Designing a nanobody against TusB

The target is the sulfurtransferase complex subunit TusB from Nitrospirota.

Target sequence: MKRILHILKRKDDAGAVEVIRAQAESNEVTVLLIQEAVDLELQGMKAKVVALAEDAKNQKAFHPQIGYKEMLDYILDSETVVTW

Starting nanobody, numbered sequentially along the chain: EVQLVESGGGLVQAGGSLRLFCAASGFDVSNSIMAWLRQAPGKRREWVALITPAGNTEYADSVKDRFTISRDNAKNTVSLQMNSLKPEDTAIYFCARLLSNVVLLWGQGTQVTVSS

Computed backbone of the complex, before any changes:
Amino acid sequence: MKRILHILKRKDDAGAVEVIRAQAESNEVTVLLIQEAVDLELQGMKAKVVALAEDAKNQKAFHPQIGYKEMLDYILDSETVVTW
Amino acid sequence: EVQLVESGGGLVQAGGSLRLFCAASGFDVSNSIMAWLRQAPGKRREWVALITPAGNTEYADSVKDRFTISRDNAKNTVSLQMNSLKPEDTAIYFCARLLSNVVLLWGQGTQVTVSS
Repeated sequence: MKRILHILKRKDDAGAVEVIRAQAESNEVTVLLIQEAVDLELQGMKAKVVALAEDAKNQKAFHPQIGYKEMLDYILDSETVVTW
Repeated sequence: EVQLVESGGGLVQAGGSLRLFCAASGFDVSNSIMAWLRQAPGKRREWVALITPAGNTEYADSVKDRFTISRDNAKNTVSLQMNSLKPEDTAIYFCARLLSNVVLLWGQGTQVTVSS
């Protein structure tokens, strides 16, 4: 079981979401939503999903918001980081 | 080709100061989230300071009010002014770029050793 961080930038990357969903079944996965992806709603996923607050301002977010400090903590604590 | 080269490390007495420099090539530091990380012997790498494209800065609690990150867009450099240094600040310091084609890119690092 690995600690994996996935960073999503786009709302419409269904391929990325499928990969993340599959990995979350057997790994400890965190998903960080940035840029256009910050208002994406990911349901039915066995992953911790967070959005970058700087990118989510002026919008209601479906997921908890984090700052750059927490983002760096996730990056440094993860064994693998993937950006989409 | 993207590269980050750290410099300015060395041996300094506790209470002293050092200024670290990071020379970037292959991208503009003004358009990136830039950070300083450090790794002490036997410890995990930790972040120290960051600066956003807008110029906003954030610091780890352990260095707040002692360290200052700054950026020189004309020279394409990022620097870290370290004041009131303590032995626990001894580490290899890395300049890092966040959220580009690579999630986190850092250089080879520069050693900072703080003696009592």

Every structure and outcome here comes from computational prediction, and none from a laboratory measurement.

The first design puts aspartate in place of the nanobody's Glu58, which lies in CDR2 against the target's Lys69, and tryptophan in place of Leu98, which lies in CDR3 against the target's Leu72. Predicted affinity falls, and the model cannot place the nanobody reliably. The indole may be too bulky or the aspartate too short. The starting sequence remains the working design.

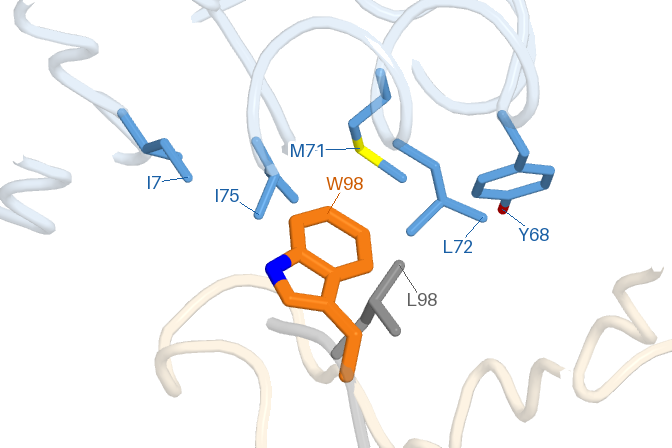
Tryptophan in place of Leu98 near the target's Tyr68, Met71 and Leu72, with the old side chain gray, the new one orange and target residues blue. Each close-up shows one of several predicted models, with close polar atoms joined by dashes; only those that persist from model to model count as bonds in the text.

Serine in place of Leu50 and lysine in place of Leu104 alter leucines that touch the target's Tyr68 and Ile75, respectively. This design is expected to be a weaker binder, and its position on the target is uncertain. Both substitutions make a nonpolar contact polar, so either could be responsible.

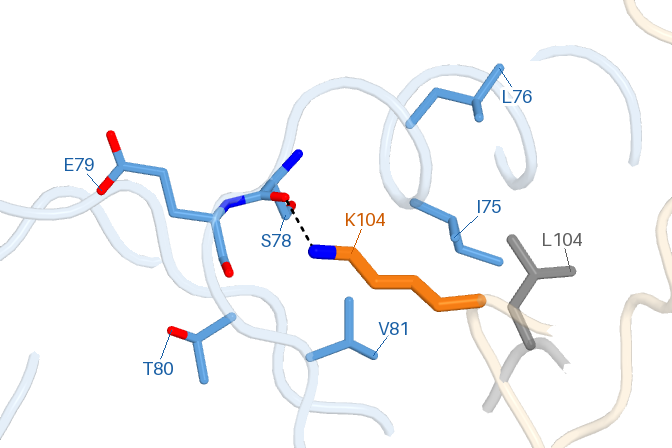
Lysine in place of Leu104, near the target's Ile75 and Leu76.

Phenylalanine in place of Tyr59 removes a hydroxyl from a CDR2 residue that only grazes the target's Lys69. Predicted binding is about the same, and the substitution is not kept. The new ring grazes Lys69 too. The neighboring Glu58 loses its contact with that lysine, which suggests the contact is dispensable.

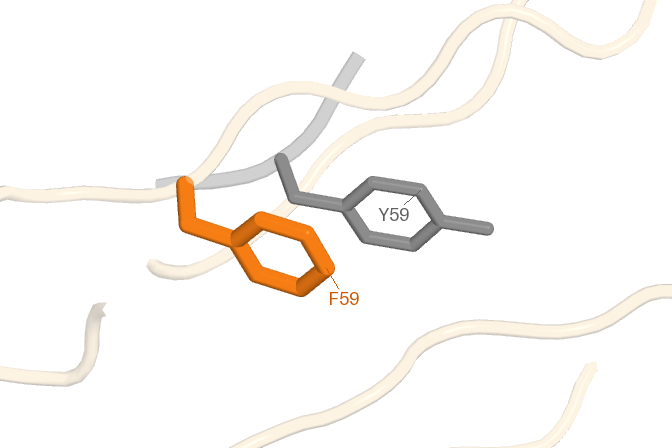
Phenylalanine in place of Tyr59, with no target residue close enough to draw.

Another design has arginine in place of Leu50, which rests against the target's Tyr68, and glutamine in place of Tyr59, at the edge of the target's Lys69. It is far less likely to bind, by the model, and no dependable arrangement emerges. Arginine would bring a positive charge near Lys69, a plausible penalty, though the loss of the ring at position 59 may also count.

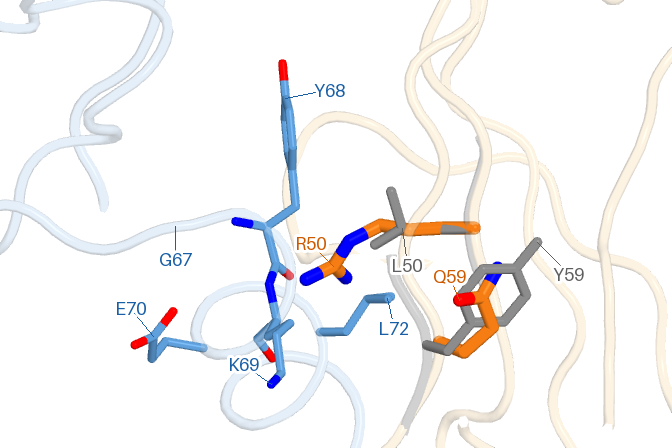
Arginine in place of Leu50 and glutamine in place of Tyr59, laid onto the working design's pose near the target's Tyr68, Lys69 and Leu72.

Aspartate in place of Glu58, beside the target's Lys69, is now paired with arginine in place of Leu104, beside the target's Ile75. Predicted binding is weaker, and the docking is again uncertain. Like lysine, arginine probably suits this hydrophobic spot poorly, but neither has been tested alone.

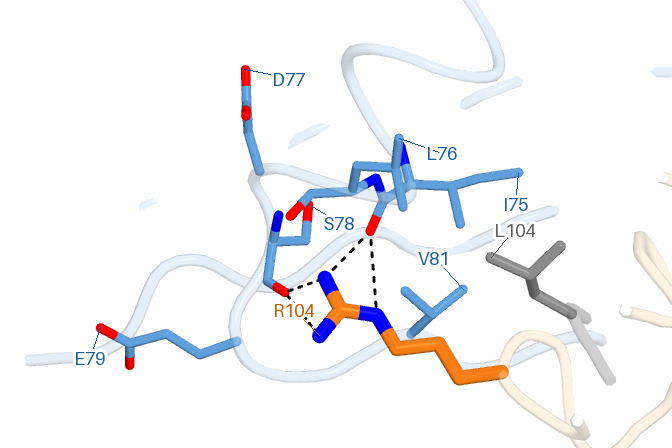
Arginine in place of Leu104, near the target's Ile75 and Leu76.

Alanine in place of Leu50 shortens the side chain touching the target's Tyr68, while glutamine in place of Glu58 removes the charge next to the target's Lys69. Predicted affinity falls, with no trustworthy structure to inspect. Alanine may leave a gap against the tyrosine, although the lost charge could contribute. The working design is still the starting sequence.

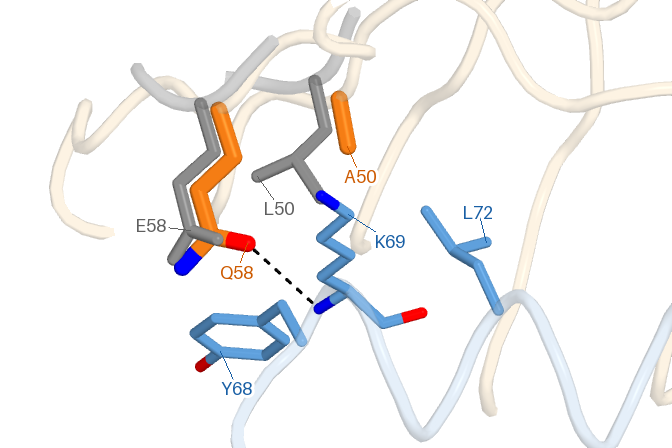
Alanine in place of Leu50 and glutamine in place of Glu58, near the target's Tyr68, Lys69 and Leu72.

In CDR3, glutamate in place of Leu98 changes the contact with the target's Leu72, and isoleucine in place of Val103 enlarges a residue lying against the target's Ile7, Ile75, Val81 and Thr83. The design is less likely to bind, by the model, which finds no convincing fit. Burying a carboxylate against leucine is the more obvious chemical cost, but the effects cannot be separated.

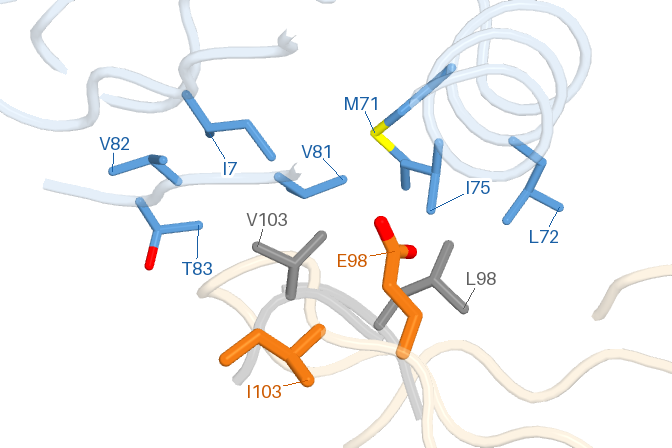
Glutamate in place of Leu98 and isoleucine in place of Val103, near the target's Ile7, Leu72, Ile75 and Thr83.

Tyrosine in place of Leu50, at the target's Tyr68, comes with histidine in place of Leu99, at the target's Met71. Predicted affinity holds roughly level, and the pair is set aside. Tyr50 spans the target's Tyr68, Lys69 and Leu72, whereas His99 makes no lasting contact. The nanobody's Leu104 gains the target's Leu72 and Leu76, and Val102 takes over Ile7 from Val103, but Glu58 and Leu98 lose their partners. Gains and losses may cancel.

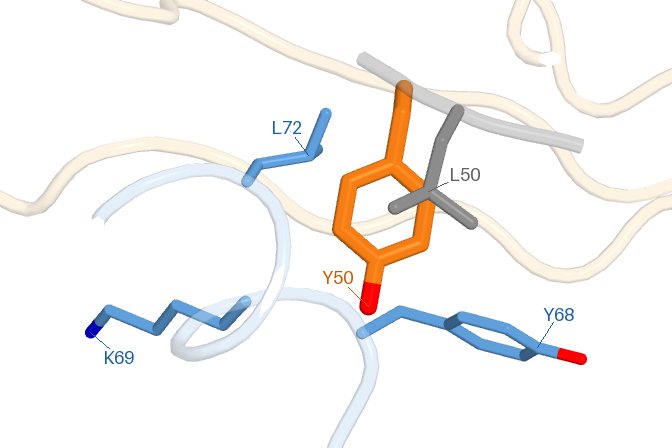
Tyrosine in place of Leu50, with the target's Tyr68, Lys69 and Leu72.

Tryptophan in place of Tyr59 puts a larger ring where the nanobody brushes the target's Lys69. The design is expected to bind about as well as before, and it is not adopted. Tryptophan makes the same glancing contact, so this position seems too peripheral for ring size to matter.

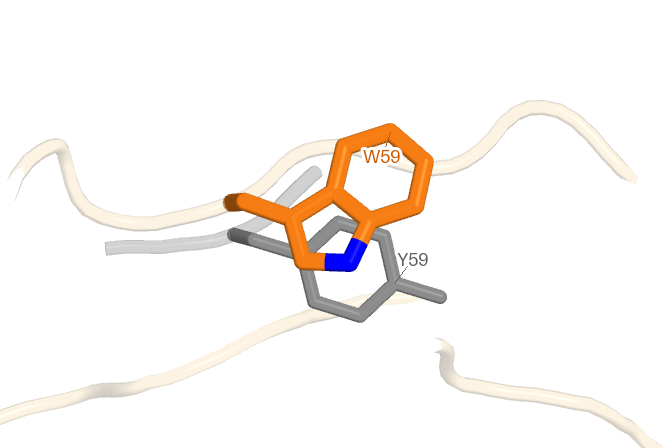
Tryptophan in place of Tyr59, with no target residue within drawing range.

Glycine in place of Val102 removes a CDR3 side chain that has no consistent contact with the target. Predicted affinity rises sharply, and this becomes the working design. Gly102 itself only skims the target's Ile7, Ile34, Met71 and Ile75, but the contacts around it change. The backbone of the nanobody's Ser100 forms a hydrogen bond to the target's Gln35, and Leu104 reaches the target's Leu72 and Leu76. Meanwhile the nanobody's Thr52, Leu99 and Val103 release the target's Tyr68, Met71 and Ile7, respectively. Glycine needs little room and allows backbone angles that valine resists, so it probably lets the loop settle more favorably.

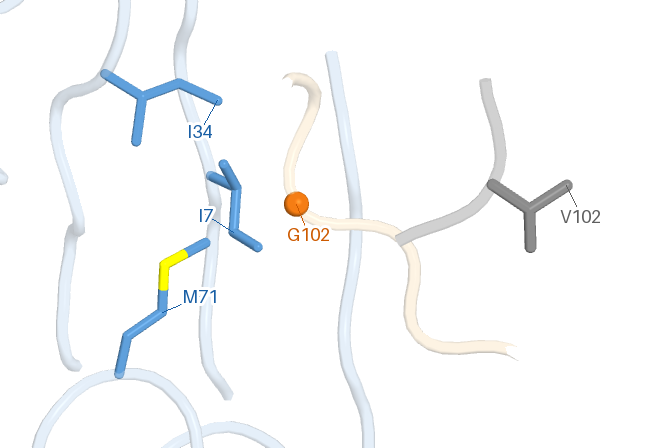
Glycine in place of Val102, with the old nanobody laid onto the new pose near the target's Ile7, Ile34 and Met71.

Aspartate in place of Asn101 adds a negative charge to a CDR3 residue in light contact with the target's Ile7, Lys9, Ile34, Gln35 and Thr83. Predicted binding is essentially unchanged, so the working design keeps asparagine. Aspartate makes the same faint contacts and forms no salt bridge, perhaps because the loop holds it too loosely against Lys9.

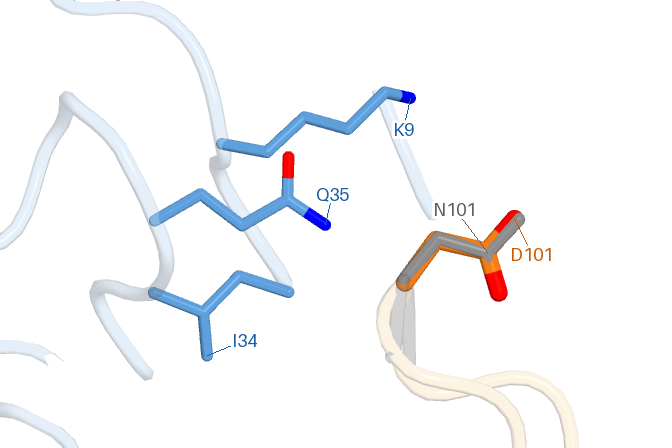
Aspartate in place of Asn101, near the target's Lys9, Ile34 and Gln35.

Aspartate in place of Leu99, which now lacks a steady partner, accompanies isoleucine in place of Val103, which now only brushes the target's Thr83. This design is expected to be a stronger binder, and both substitutions enter the working design. Ile103 sits firmly against Thr83, Asp99 stays clear of the target, and the nanobody's Asn101 gains a hydrogen bond to the target's Gln35. The extra carbon may fill a gap, or aspartate may suit a free loop position better than leucine. Isoleucine was earlier part of a design with weaker predicted binding, but there it came with Glu98 and without Gly102.

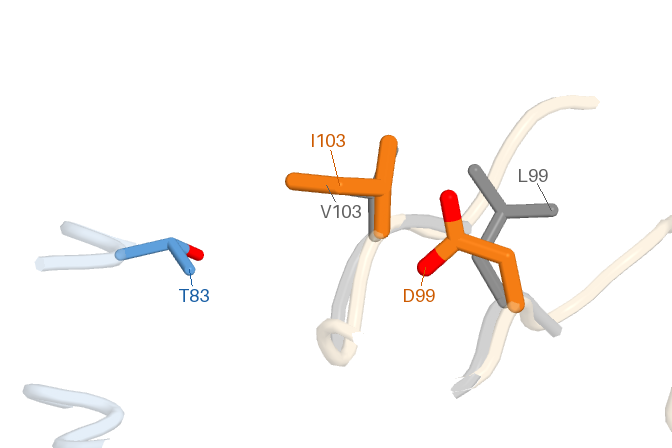
Aspartate in place of Leu99 and isoleucine in place of Val103, with the target's Thr83.

Valine in place of Ile33 trims a CDR1 contact with the target's Tyr68. With it comes aspartate in place of Asn101, which now lies against the target's Lys9 and hydrogen bonds to Gln35. Predicted binding is stronger, and the working design takes both. Val33 still touches Tyr68, while Asp101 keeps the asparagine's contacts and adds a salt bridge to Lys9. The loop may now present the charge better than it did when aspartate made no difference, but the valine could also account for the gain.

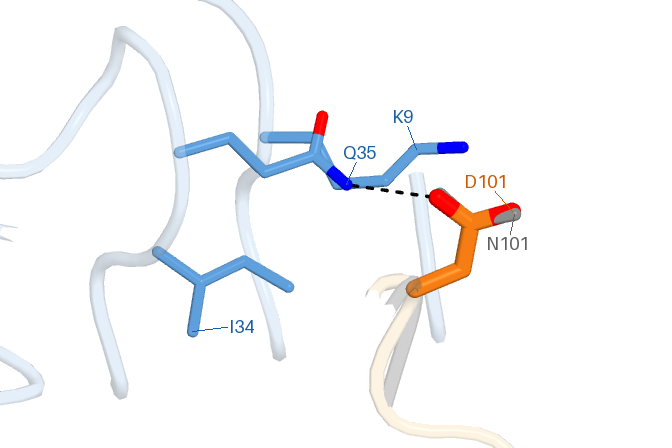
Aspartate in place of Asn101, with the target's Lys9, Ile34 and Gln35.

One design combines aspartate in place of Ser32, a CDR1 residue with no stable target contact, and aspartate in place of Thr52, which is back against the target's Tyr68. Predicted affinity neither rises nor falls appreciably, and neither substitution is retained. Asp32 stays off the target and Asp52 still meets Tyr68, so the added charges appear to find no new partner.

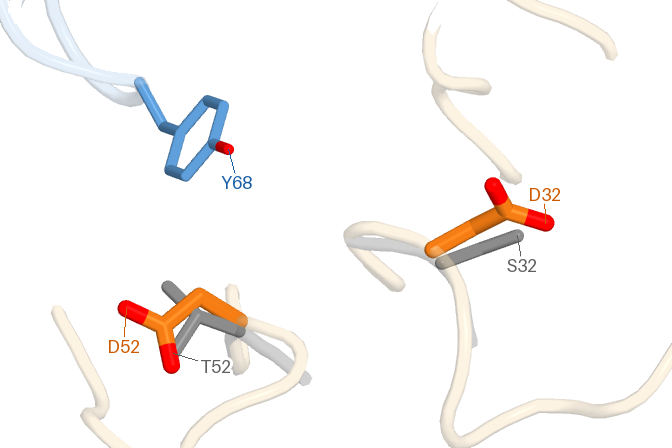
Aspartate in place of both Ser32 and Thr52, with the target's Tyr68.

Alanine in place of Asp28 and aspartate in place of Ser32 move a charge between CDR1 positions that do not steadily touch the target. The design is about as likely to bind, by the model, and the working design stands. Neither new residue engages the target, which probably explains the indifference.

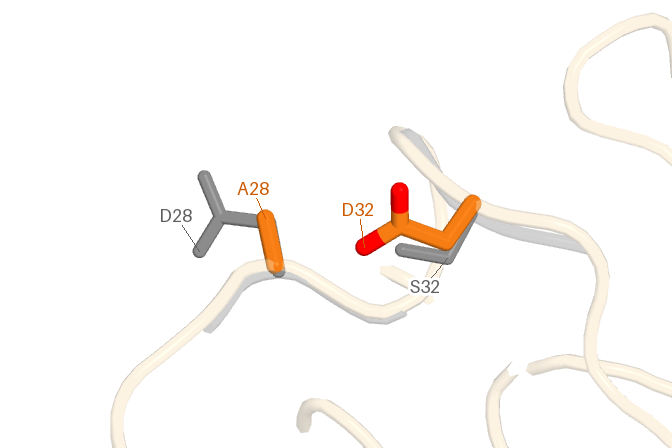
Alanine in place of Asp28 and aspartate in place of Ser32, with no target residue near enough to show.

Aspartate in place of Thr52, against the target's Tyr68, is also tested alone. Predicted binding stays much the same, and threonine is kept. Asp52 preserves the tyrosine contact, and the nanobody's framework Arg44 regains a salt bridge to the target's Asp77 that the starting design had. That bridge brings no evident benefit.

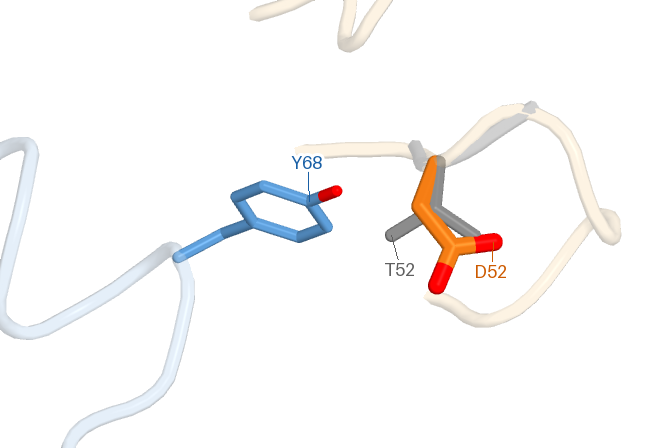
Aspartate in place of Thr52, beside the target's Tyr68.

The best design overall carries Val33, Asp99, Asp101, Gly102 and Ile103. It is expected to be a far stronger binder than the starting nanobody, and its interface is predicted with confidence.

Its sequence is: EVQLVESGGGLVQAGGSLRLFCAASGFDVSNSVMAWLRQAPGKRREWVALITPAGNTEYADSVKDRFTISRDNAKNTVSLQMNSLKPEDTAIYFCARLDSDGILLWGQGTQVTVSS

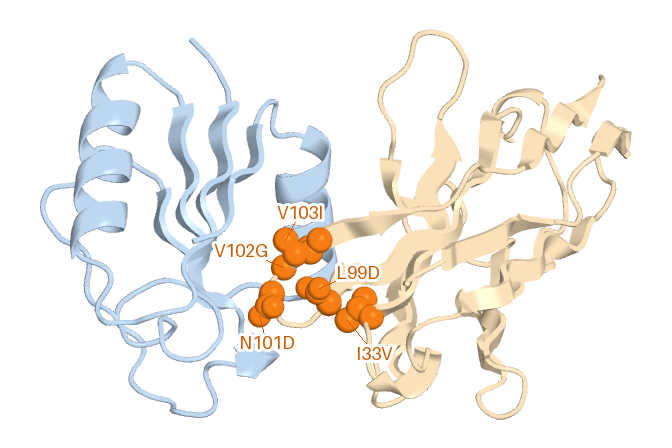
The whole final complex, with the target pale blue, the nanobody pale orange and the side chains that differ from the start as orange spheres.

The predictions favor a binder that covers the target's helical surface from Tyr68 to Leu76 with mainly nonpolar side chains. The nanobody's Val33, Leu50 and Thr52 meet Tyr68, Leu98 covers Met71 and Leu72, and Leu104 covers Leu72, Ile75 and Leu76. In the framework, Leu37 touches the target's Leu76, and Trp47 lies along the target's Lys69, Leu72 and Leu76 and hydrogen bonds to Asp73, though neither framework residue was varied.

Beside this surface, the predictions favor glycine at nanobody position 102, the clearest gain from a single substitution. With it, the best design offers the Ser100 backbone to the target's Gln35, a carboxylate at 101 to Lys9 and Gln35, and a branched hydrophobic side chain at 103 to Thr83. They argue against small or positively charged residues at nanobody position 50, tryptophan or glutamate at 98, and positive charge at 104, although each was tested only alongside another substitution. Exchanging aromatic rings at 59, moving charge between 28 and 32, or adding it at 52 offers little predicted benefit.